# Mutations in a minibinder against a Bacteroidales family 2 glycosyltransferase

Target, a glycosyltransferase family 2 protein: MTNNTTSSPHLSTKKVAIVILNWNGAKLMEEFLPSVIAYSPAERAEVVVADNGSTDNSIALLQEKFPSVRIIRLDKNYGFAEGYNQALKQLDNEYTVLLNSDVEVTPGWLDAPLAALEADTHTAPAQP

Starting binder, 93 residues: MSSERRRRPLVVMVKVKDGRMLIDIIYNPGAPFDIEAIIRERRELLASILRSRGREPGPISLRELPFPGPFKRLVLEVPLTAEERRRLRRRRQ

Predicted starting complex, target first:
């Protein structure tokens, strides 16, 4: 089963993918994912969980309680760095936010970071 | 609730611009993050991305850039080779 089947014209138009790498973290996602969904601007960002080969009930939890979340299922646990890299290969959003699975966010949490990146990401010592 | 200690986001973004590949780390220094471990993990991520594109990791620089408010912005950066820039531009076009 996959929620990532498809031909939706809006998948390529979301500016930001907020990517959470998960391994056996169903309890963490149940506690922390609600704030990420509630306080991320759905017009501009999609929430993605990259599942790093979990053996707990992570996939069932996502499908049952968080149906708005896109799931990328990796075929094994690649570890932290390569797990994110594998997920990034399947995404073409302009920006990818790599968020830990145990982070609660607050209203507006993405506003300043995204504004900074849109203005100039690395070469602007005098940018406003 | 334990969620109070974790309200401060950690944002890591990957971007390619003008022949450079970078990872931005935007974090609240007042929150209880192990920032040294996070930097190390993101160096590993950048190295993994470079290897998947056919390049051995070279020197990765770490710099602080301006960011408003209570947050800090760190950038891990490595220049792409001419070949890597050509490959990446073809994929983005």
């Amino acid at each position: 089963m996959t929620n990532n089947t498809t031909s939706s014209p809006h998948l390529s138009t979301k500016k930001v993918a907020i990517v959470i790498l998960n391994w056996n973290g169903a309890k963490l996602m149940e506690e922390f994912l609600p704030s990420v969904i509630a306080y991320s601007p759905a017009e501009r960002a999609e929430v993605v969980v990259a599942d790093n080969g979990s053996t707990d009930n992570s996939i069932a939890l996502l499908q049952e309680k968080f149906p708005s979340v896109r799931i990328i299922r990796l075929d094994k646990n690649y570890g932290f760095a390569e797990g994110y890299n594998q997920a990034l290969k399947q995404l073409d959003n302009e920006y990818t936010v790599l968020l830990n699975s145990d982070v609660e966010v607050t209203p507006g949490w993405l506003d300043a970071p995204l504004a900074a990146l849109e203005a100039d990401t690395h070469t602007a010592p005098a940018q406003p | 609730m334990s969620s109070e200690r974790r309200r401060r986001p950690l944002v890591v973004m990957v971007k390619v611009k003008d022949g450079r590949m970078l990872i931005d780390i935007i974090y609240n220094p007042g929150a209880p993050f192990d920032i040294e471990a996070i930097i190390r993990e993101r160096r590993e991520l950048l190295a993994s991305i470079l290897r998947s594109r056919g390049r051995e990791p070279g020197p990765i620089s770490l710099r602080e850039l301006p960011f408003p408010g209570p947050f800090k912005r760190l950038v891990l950066e490595v220049p792409l080779t001419a070949e890597e820039r050509r490959r990446l531009r073809r994929r983005r076009q």

The binder's first strand paired with the target strand spanning Y95 to L99. Its sheet covered a largely hydrophobic target helix bearing W109, P113 and L117, and its second helix lay along target F80 to N85. All structures and binding outcomes here were computed, and none was measured in the lab.

## R6->H, E41->M and S48->N

With R6->H, E41->M and S48->N, predicted affinity was lower than that of the starting binder. Originally, binder R6 and E41 touched target F32 and F80, respectively, and binder S48 hydrogen-bonded to target E82 and N85. The variant could not be placed reliably, so the cause remained unclear, and the starting design was retained.

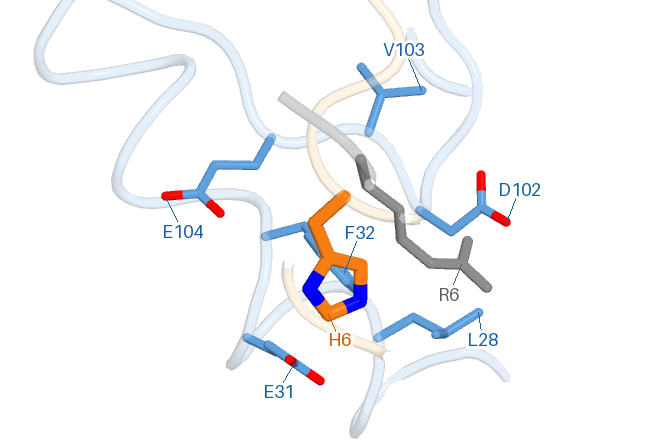
R6->H overlaid on the earlier pose near target F32 and E104, with the old side chain gray, the new one orange and target residues blue. Each close-up shows one of several predicted models, with close polar atoms joined by dashes; only those that persist from model to model count as bonds in the text.

## P9->L and P59->G

The loop mutations P9->L and P59->G were strongly favorable for predicted binding, and both were kept. Binder P9 had only grazed target V103 and V105, whereas L9 packed against target W109, an aromatic surface well suited to leucine. Binder K17 also gained a hydrogen bond to the target D92 backbone, while binder D18 came near the similarly charged target E94. Position 59 made no lasting contact, but an indirect contribution could not be excluded.

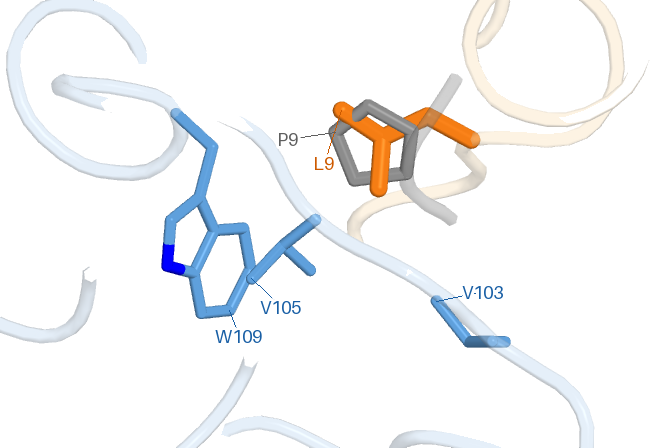
P9->L beside target V103, V105 and W109.

## E41->D

Carrying E41->D, the binder was expected to attach less firmly than the best design so far. E41, in its second helix, had rested against target F80. Aspartate lost that contact, probably because it is one carbon shorter, and glutamate stayed.

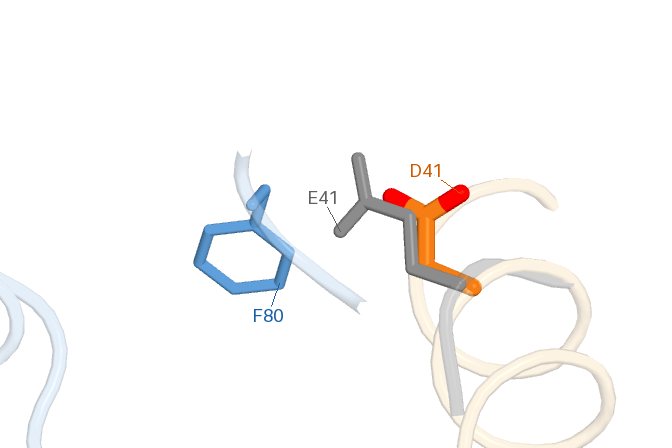
E41->D near target F80.

## K15->H

The K15->H design had higher predicted affinity and became the best design so far. In the binder's first strand, K15 had formed a salt bridge with target E94 and touched target Y95 and T121. Histidine instead packed against target Y95 and L117, suggesting that a compact ring suited this spot. Binder K17 lost its hydrogen bond and binder R73 left target A116, but the potentially repulsive pairing of binder D18 with target E94 also disappeared.

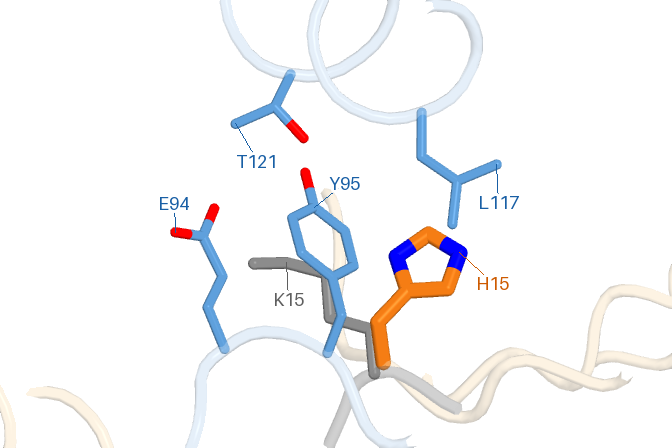
K15->H among target E94, Y95, L117 and T121.

## H15->R

H15->R was strongly unfavorable for modelled binding and was dropped. Arginine gave up histidine's packing against target Y95 and L117 and only brushed target L117, D120 and T121. As with lysine, a long, charged side chain seemed a poorer fit here.

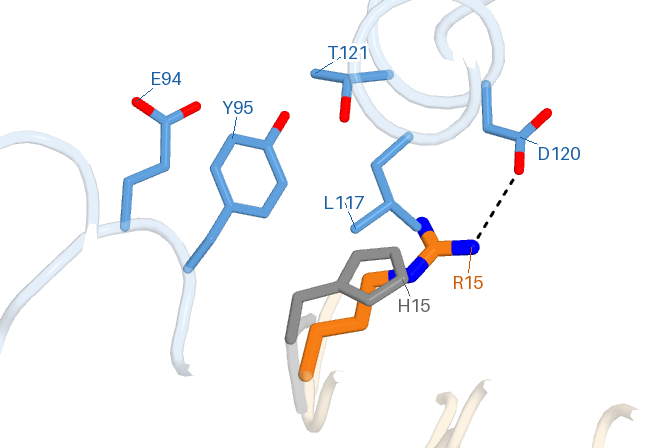
H15->R with target Y95, L117, D120 and T121.

## D18->R

With D18->R, the binder was predicted to hold much less firmly, so D18 stayed. This loop aspartate had no persistent partner, while arginine reached target T121. The added contact did not explain the loss.

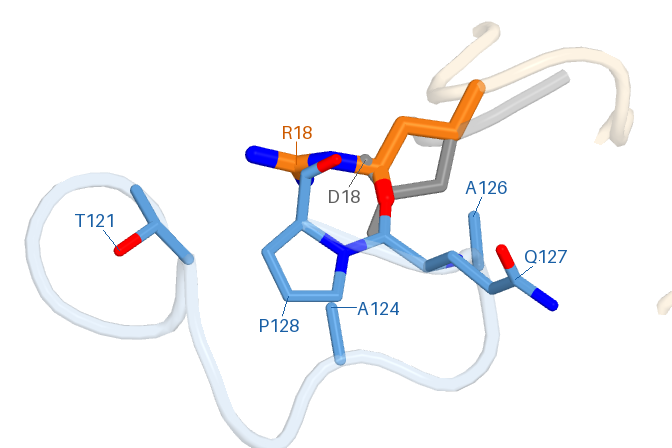
D18->R near target T121, A124 and A126.

## M13->Y

The computed affinity of the M13->Y design was about that of the best design so far, and it was not adopted. Binder M13, in the first strand, had touched target Y95, V97, P113, L114 and L117; tyrosine kept V97, P113 and L117. Binder V11 and I26 lost target P113, while binder I49 gained target L88, among other shifts that may have balanced out.

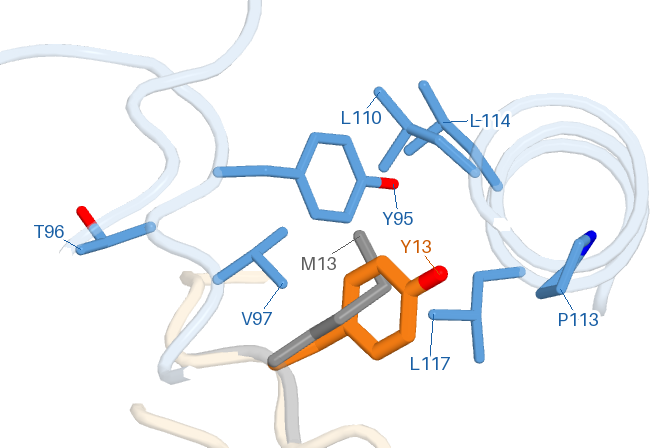
M13->Y among target Y95, V97, P113, L114 and L117.

## L9->F, K17->Y and L45->F

Together, L9->F, K17->Y and L45->F were highly unfavorable for predicted binding and were discarded. Binder position 9 lost target W109, and Y17 in the first strand met target E94. In the second helix, F45 kept target N85 but exchanged target A81 and Y84 for L88. The binder shifted, and its V11, M13 and H15 each lost some packing. Added bulk may have displaced the sheet, though no single mutation could be blamed.

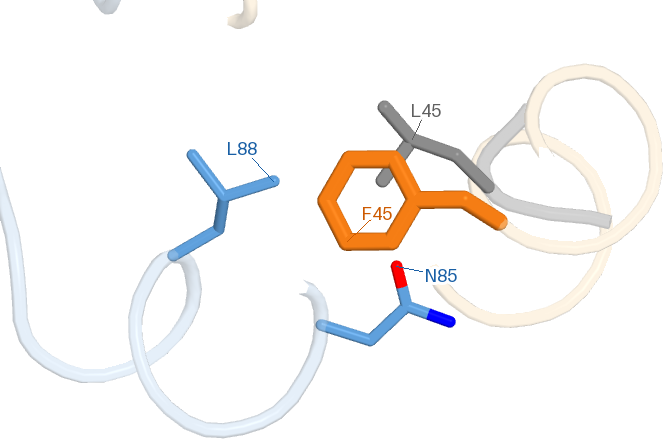
L45->F beside target N85 and L88, with the old binder overlaid on the new pose.

## E41->R and R92->D

Carrying E41->R and R92->D, the binder was expected to attach far less firmly, and neither was kept. Binder position 41 only skimmed target F80 before and after, and position 92, in the tail, stayed unengaged. Binder H15 and K17 even gained polar contacts with target E94 and D92, respectively, so the contacts left the decline unexplained.

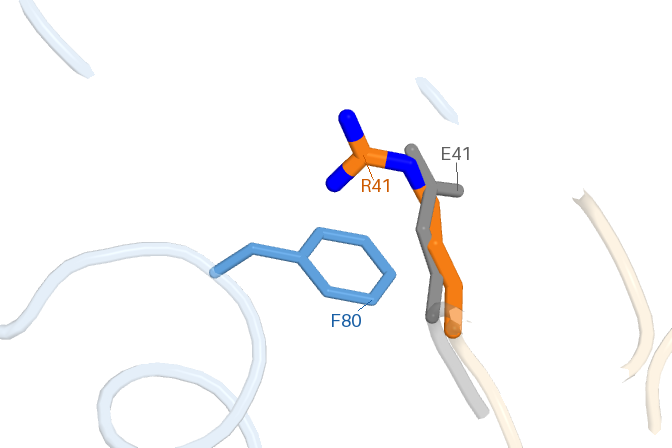
E41->R near target F80.

## V14->F, H15->M and R92->K

With V14->F, H15->M and R92->K, predicted affinity was essentially unchanged, and the best design so far stood. In the first strand, F14 preserved the backbone hydrogen bond to target T96 while its packing moved from target L98 to L88. Binder M15 touched target Y95 and L117 as histidine had, consistent with packing being what mattered there. Binder K92 found no stable partner.

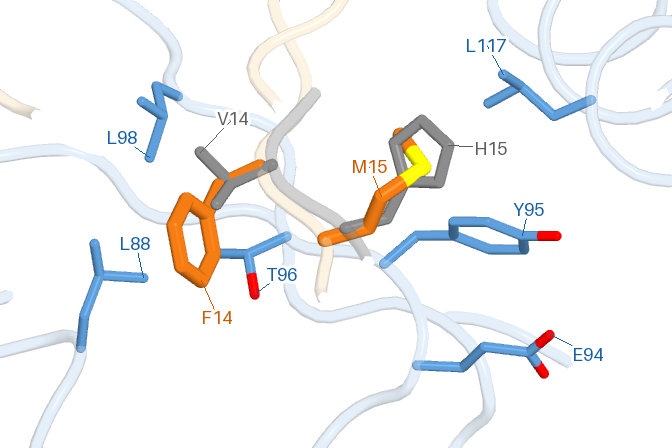
V14->F and H15->M with target L88, Y95, T96, L98 and L117.

## M13->I and S61->T

The effect of M13->I with S61->T was favorable for computed binding, and both were carried forward. Binder I13 retained target Y95, V97 and L117 but gave up P113 and L114, while position 61, in the third strand, stayed out of the interface. Beta-branched residues generally suit strands, so a steadier sheet was a possible explanation where the contacts offered none.

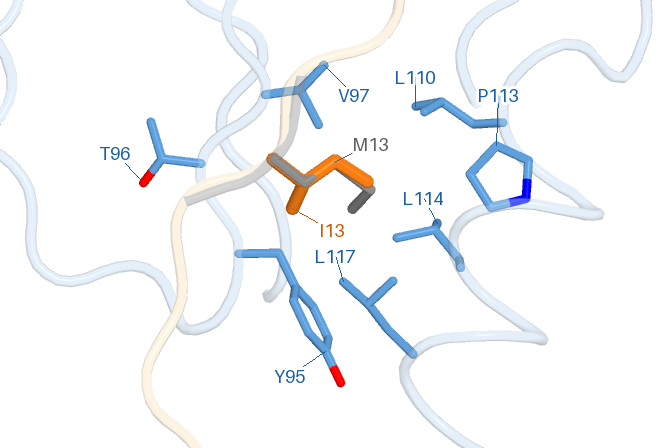
M13->I among target Y95, V97, P113, L114 and L117.

## E44->L, I49->V and R73->K

With E44->L, I49->V and R73->K, the binder was modelled as attaching much less firmly, and all were dropped. R73, in its fourth strand, had formed a salt bridge with target D120 that lysine did not maintain. In the second helix, the smaller V49 loosened its contact with target N85, and binder S48 lost a backbone hydrogen bond to the same residue. Position 44 still only grazed target A81. Lost reach at 49, 73 or both was a plausible cause.

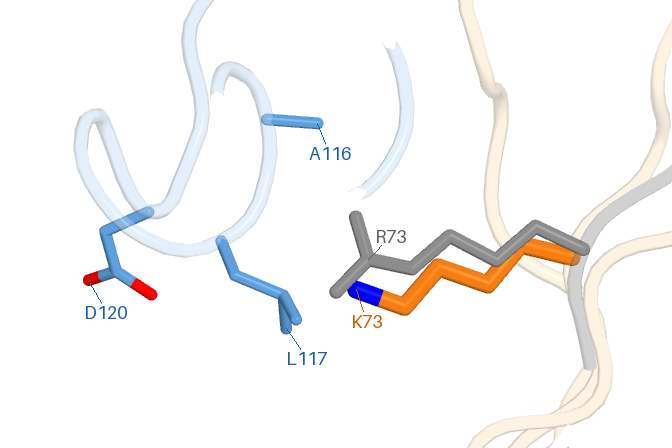
R73->K near target A116, L117 and D120.

## R42->H, R53->I and F67->Y

The design with R42->H, R53->I and F67->Y had higher predicted affinity and became the best design so far. In the second helix, H42 still touched target F80 and position 53 remained unengaged. Loop residue Y67 covered target A112, P113 and A116, as phenylalanine had. The new contacts arose elsewhere: binder S48 packed against target N85, and binder R91 hydrogen-bonded to N85 and touched target K89. The benefit may have been indirect and could not be assigned to one mutation.

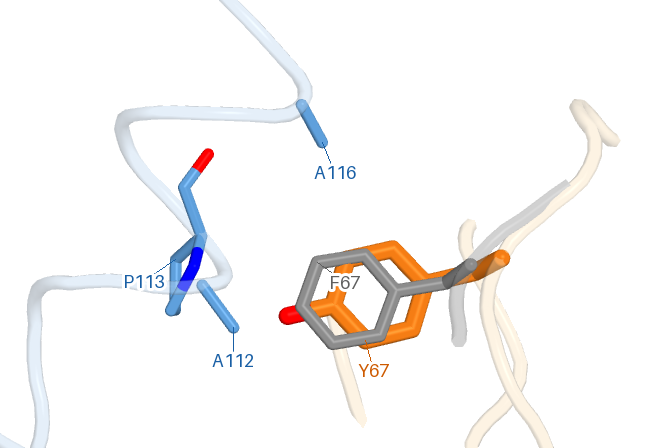
F67->Y against target A112, P113 and A116.

## D24->L

D24->L was unfavorable for predicted binding and was not kept. Either side chain at this second-strand position touched target L117. With leucine, however, binder H15 lost L117 and hydrogen-bonded to the target E94 backbone, while binder I13 lost target V97. The larger residue may have crowded its neighbors.

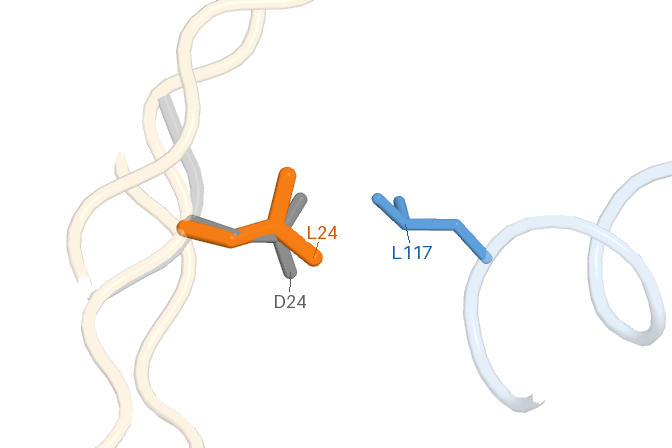
D24->L beside target L117.

## L9->F and R92->N

Carrying L9->F and R92->N, the binder was expected to attach about as firmly, and neither was adopted. Binder position 9 traded target W109 for P113. Binder N92 kept arginine's hydrogen bond to the target L91 backbone but not its packing against target D92. Phenylalanine thus seemed tolerable at position 9, at least in this setting.

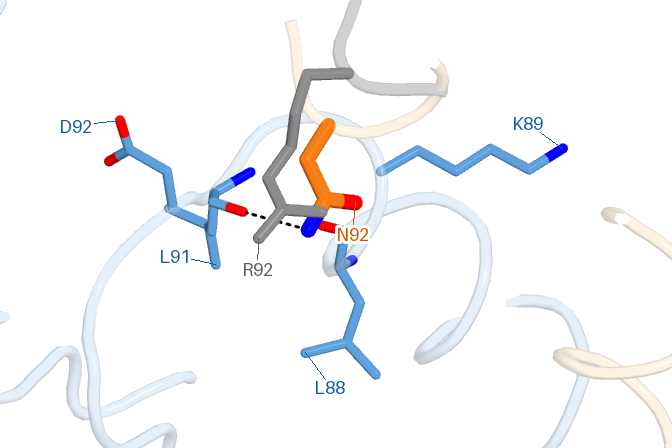
R92->N near target L88, K89, L91 and D92.

## R91->E

The modelled affinity of the R91->E design roughly matched the best design so far, so arginine stayed. In the binder's third helix, glutamate still touched target K89 and added a salt bridge to it, but lost the hydrogen bond to target N85. Binder S48 also stopped packing against N85, and the changes possibly cancelled.

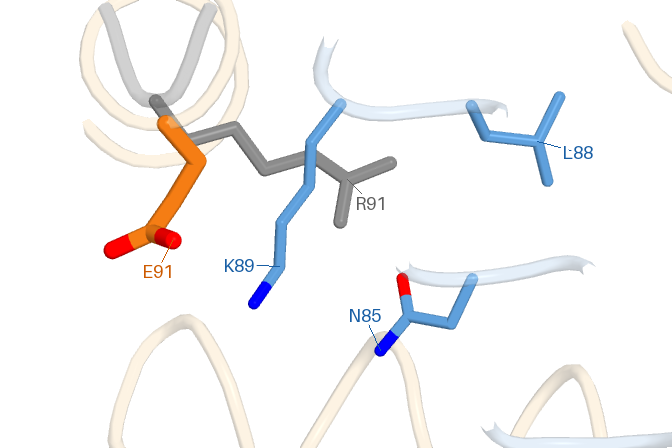
R91->E with target N85, L88 and K89.

## D24->M and R73->Q

D24->M with R73->Q was unfavorable for computed binding and was set aside. Binder M24 reached target P113 as well as L117, but neutral Q73 lost the salt bridge to target D120 and merely brushed target A116. This again suggested a role for R73, although it was never mutated alone and a larger residue at 24 may also have hurt.

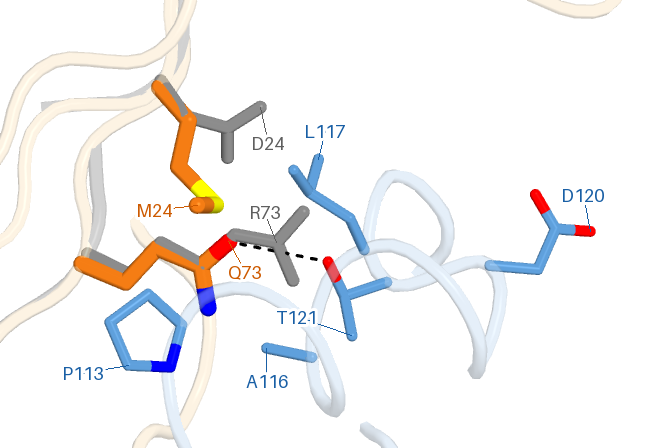
R73->Q and D24->M near target P113, A116, L117 and D120.

## The final design and what the target favored

The best design overall carried P9->L, M13->I, K15->H, R42->H, R53->I, P59->G, S61->T and F67->Y. Its interface was confidently modelled, and its predicted binding was far better than at the start.

Final binder: MSSERRRRLLVVIVHVKDGRMLIDIIYNPGAPFDIEAIIREHRELLASILRSIGREPGGITLRELPYPGPFKRLVLEVPLTAEERRRLRRRRQ

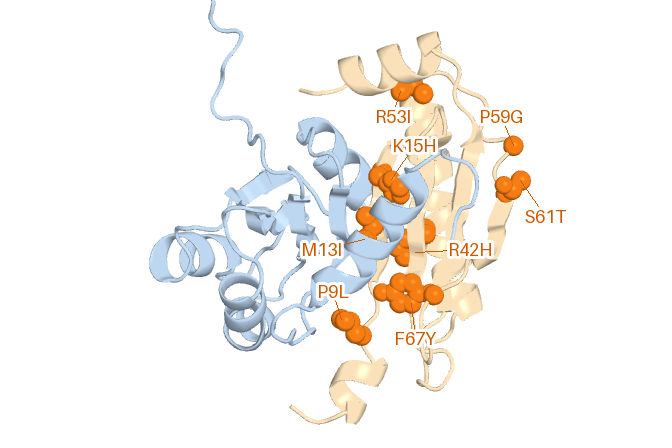
The final complex, with the target pale blue, the binder pale orange and side chains that differ from the start as orange spheres.

The predictions favored a binder strand paired through V12 and V14 to the backbone of target L98 and T96. Around it, they favored leucine at binder position 9 against target W109, isoleucine at 13, and histidine at 15 against target Y95 and L117, with methionine apparently tolerated at 15.

Along target F80 to N85, the favored binder kept glutamate at 41, aliphatic L45 and I49, and a hydrogen-bonding serine at 48. On the other target helix, it placed an aromatic residue at 67 over target P113 and arginine at 73 opposite target D120.

The predictions argued against lysine or arginine at binder position 15, arginine at 18, leucine at 24 and aspartate at 41. Less certainly, because these came in combinations, they disfavored bulky aromatics at 17 and 45, shortening I49 and replacing R73.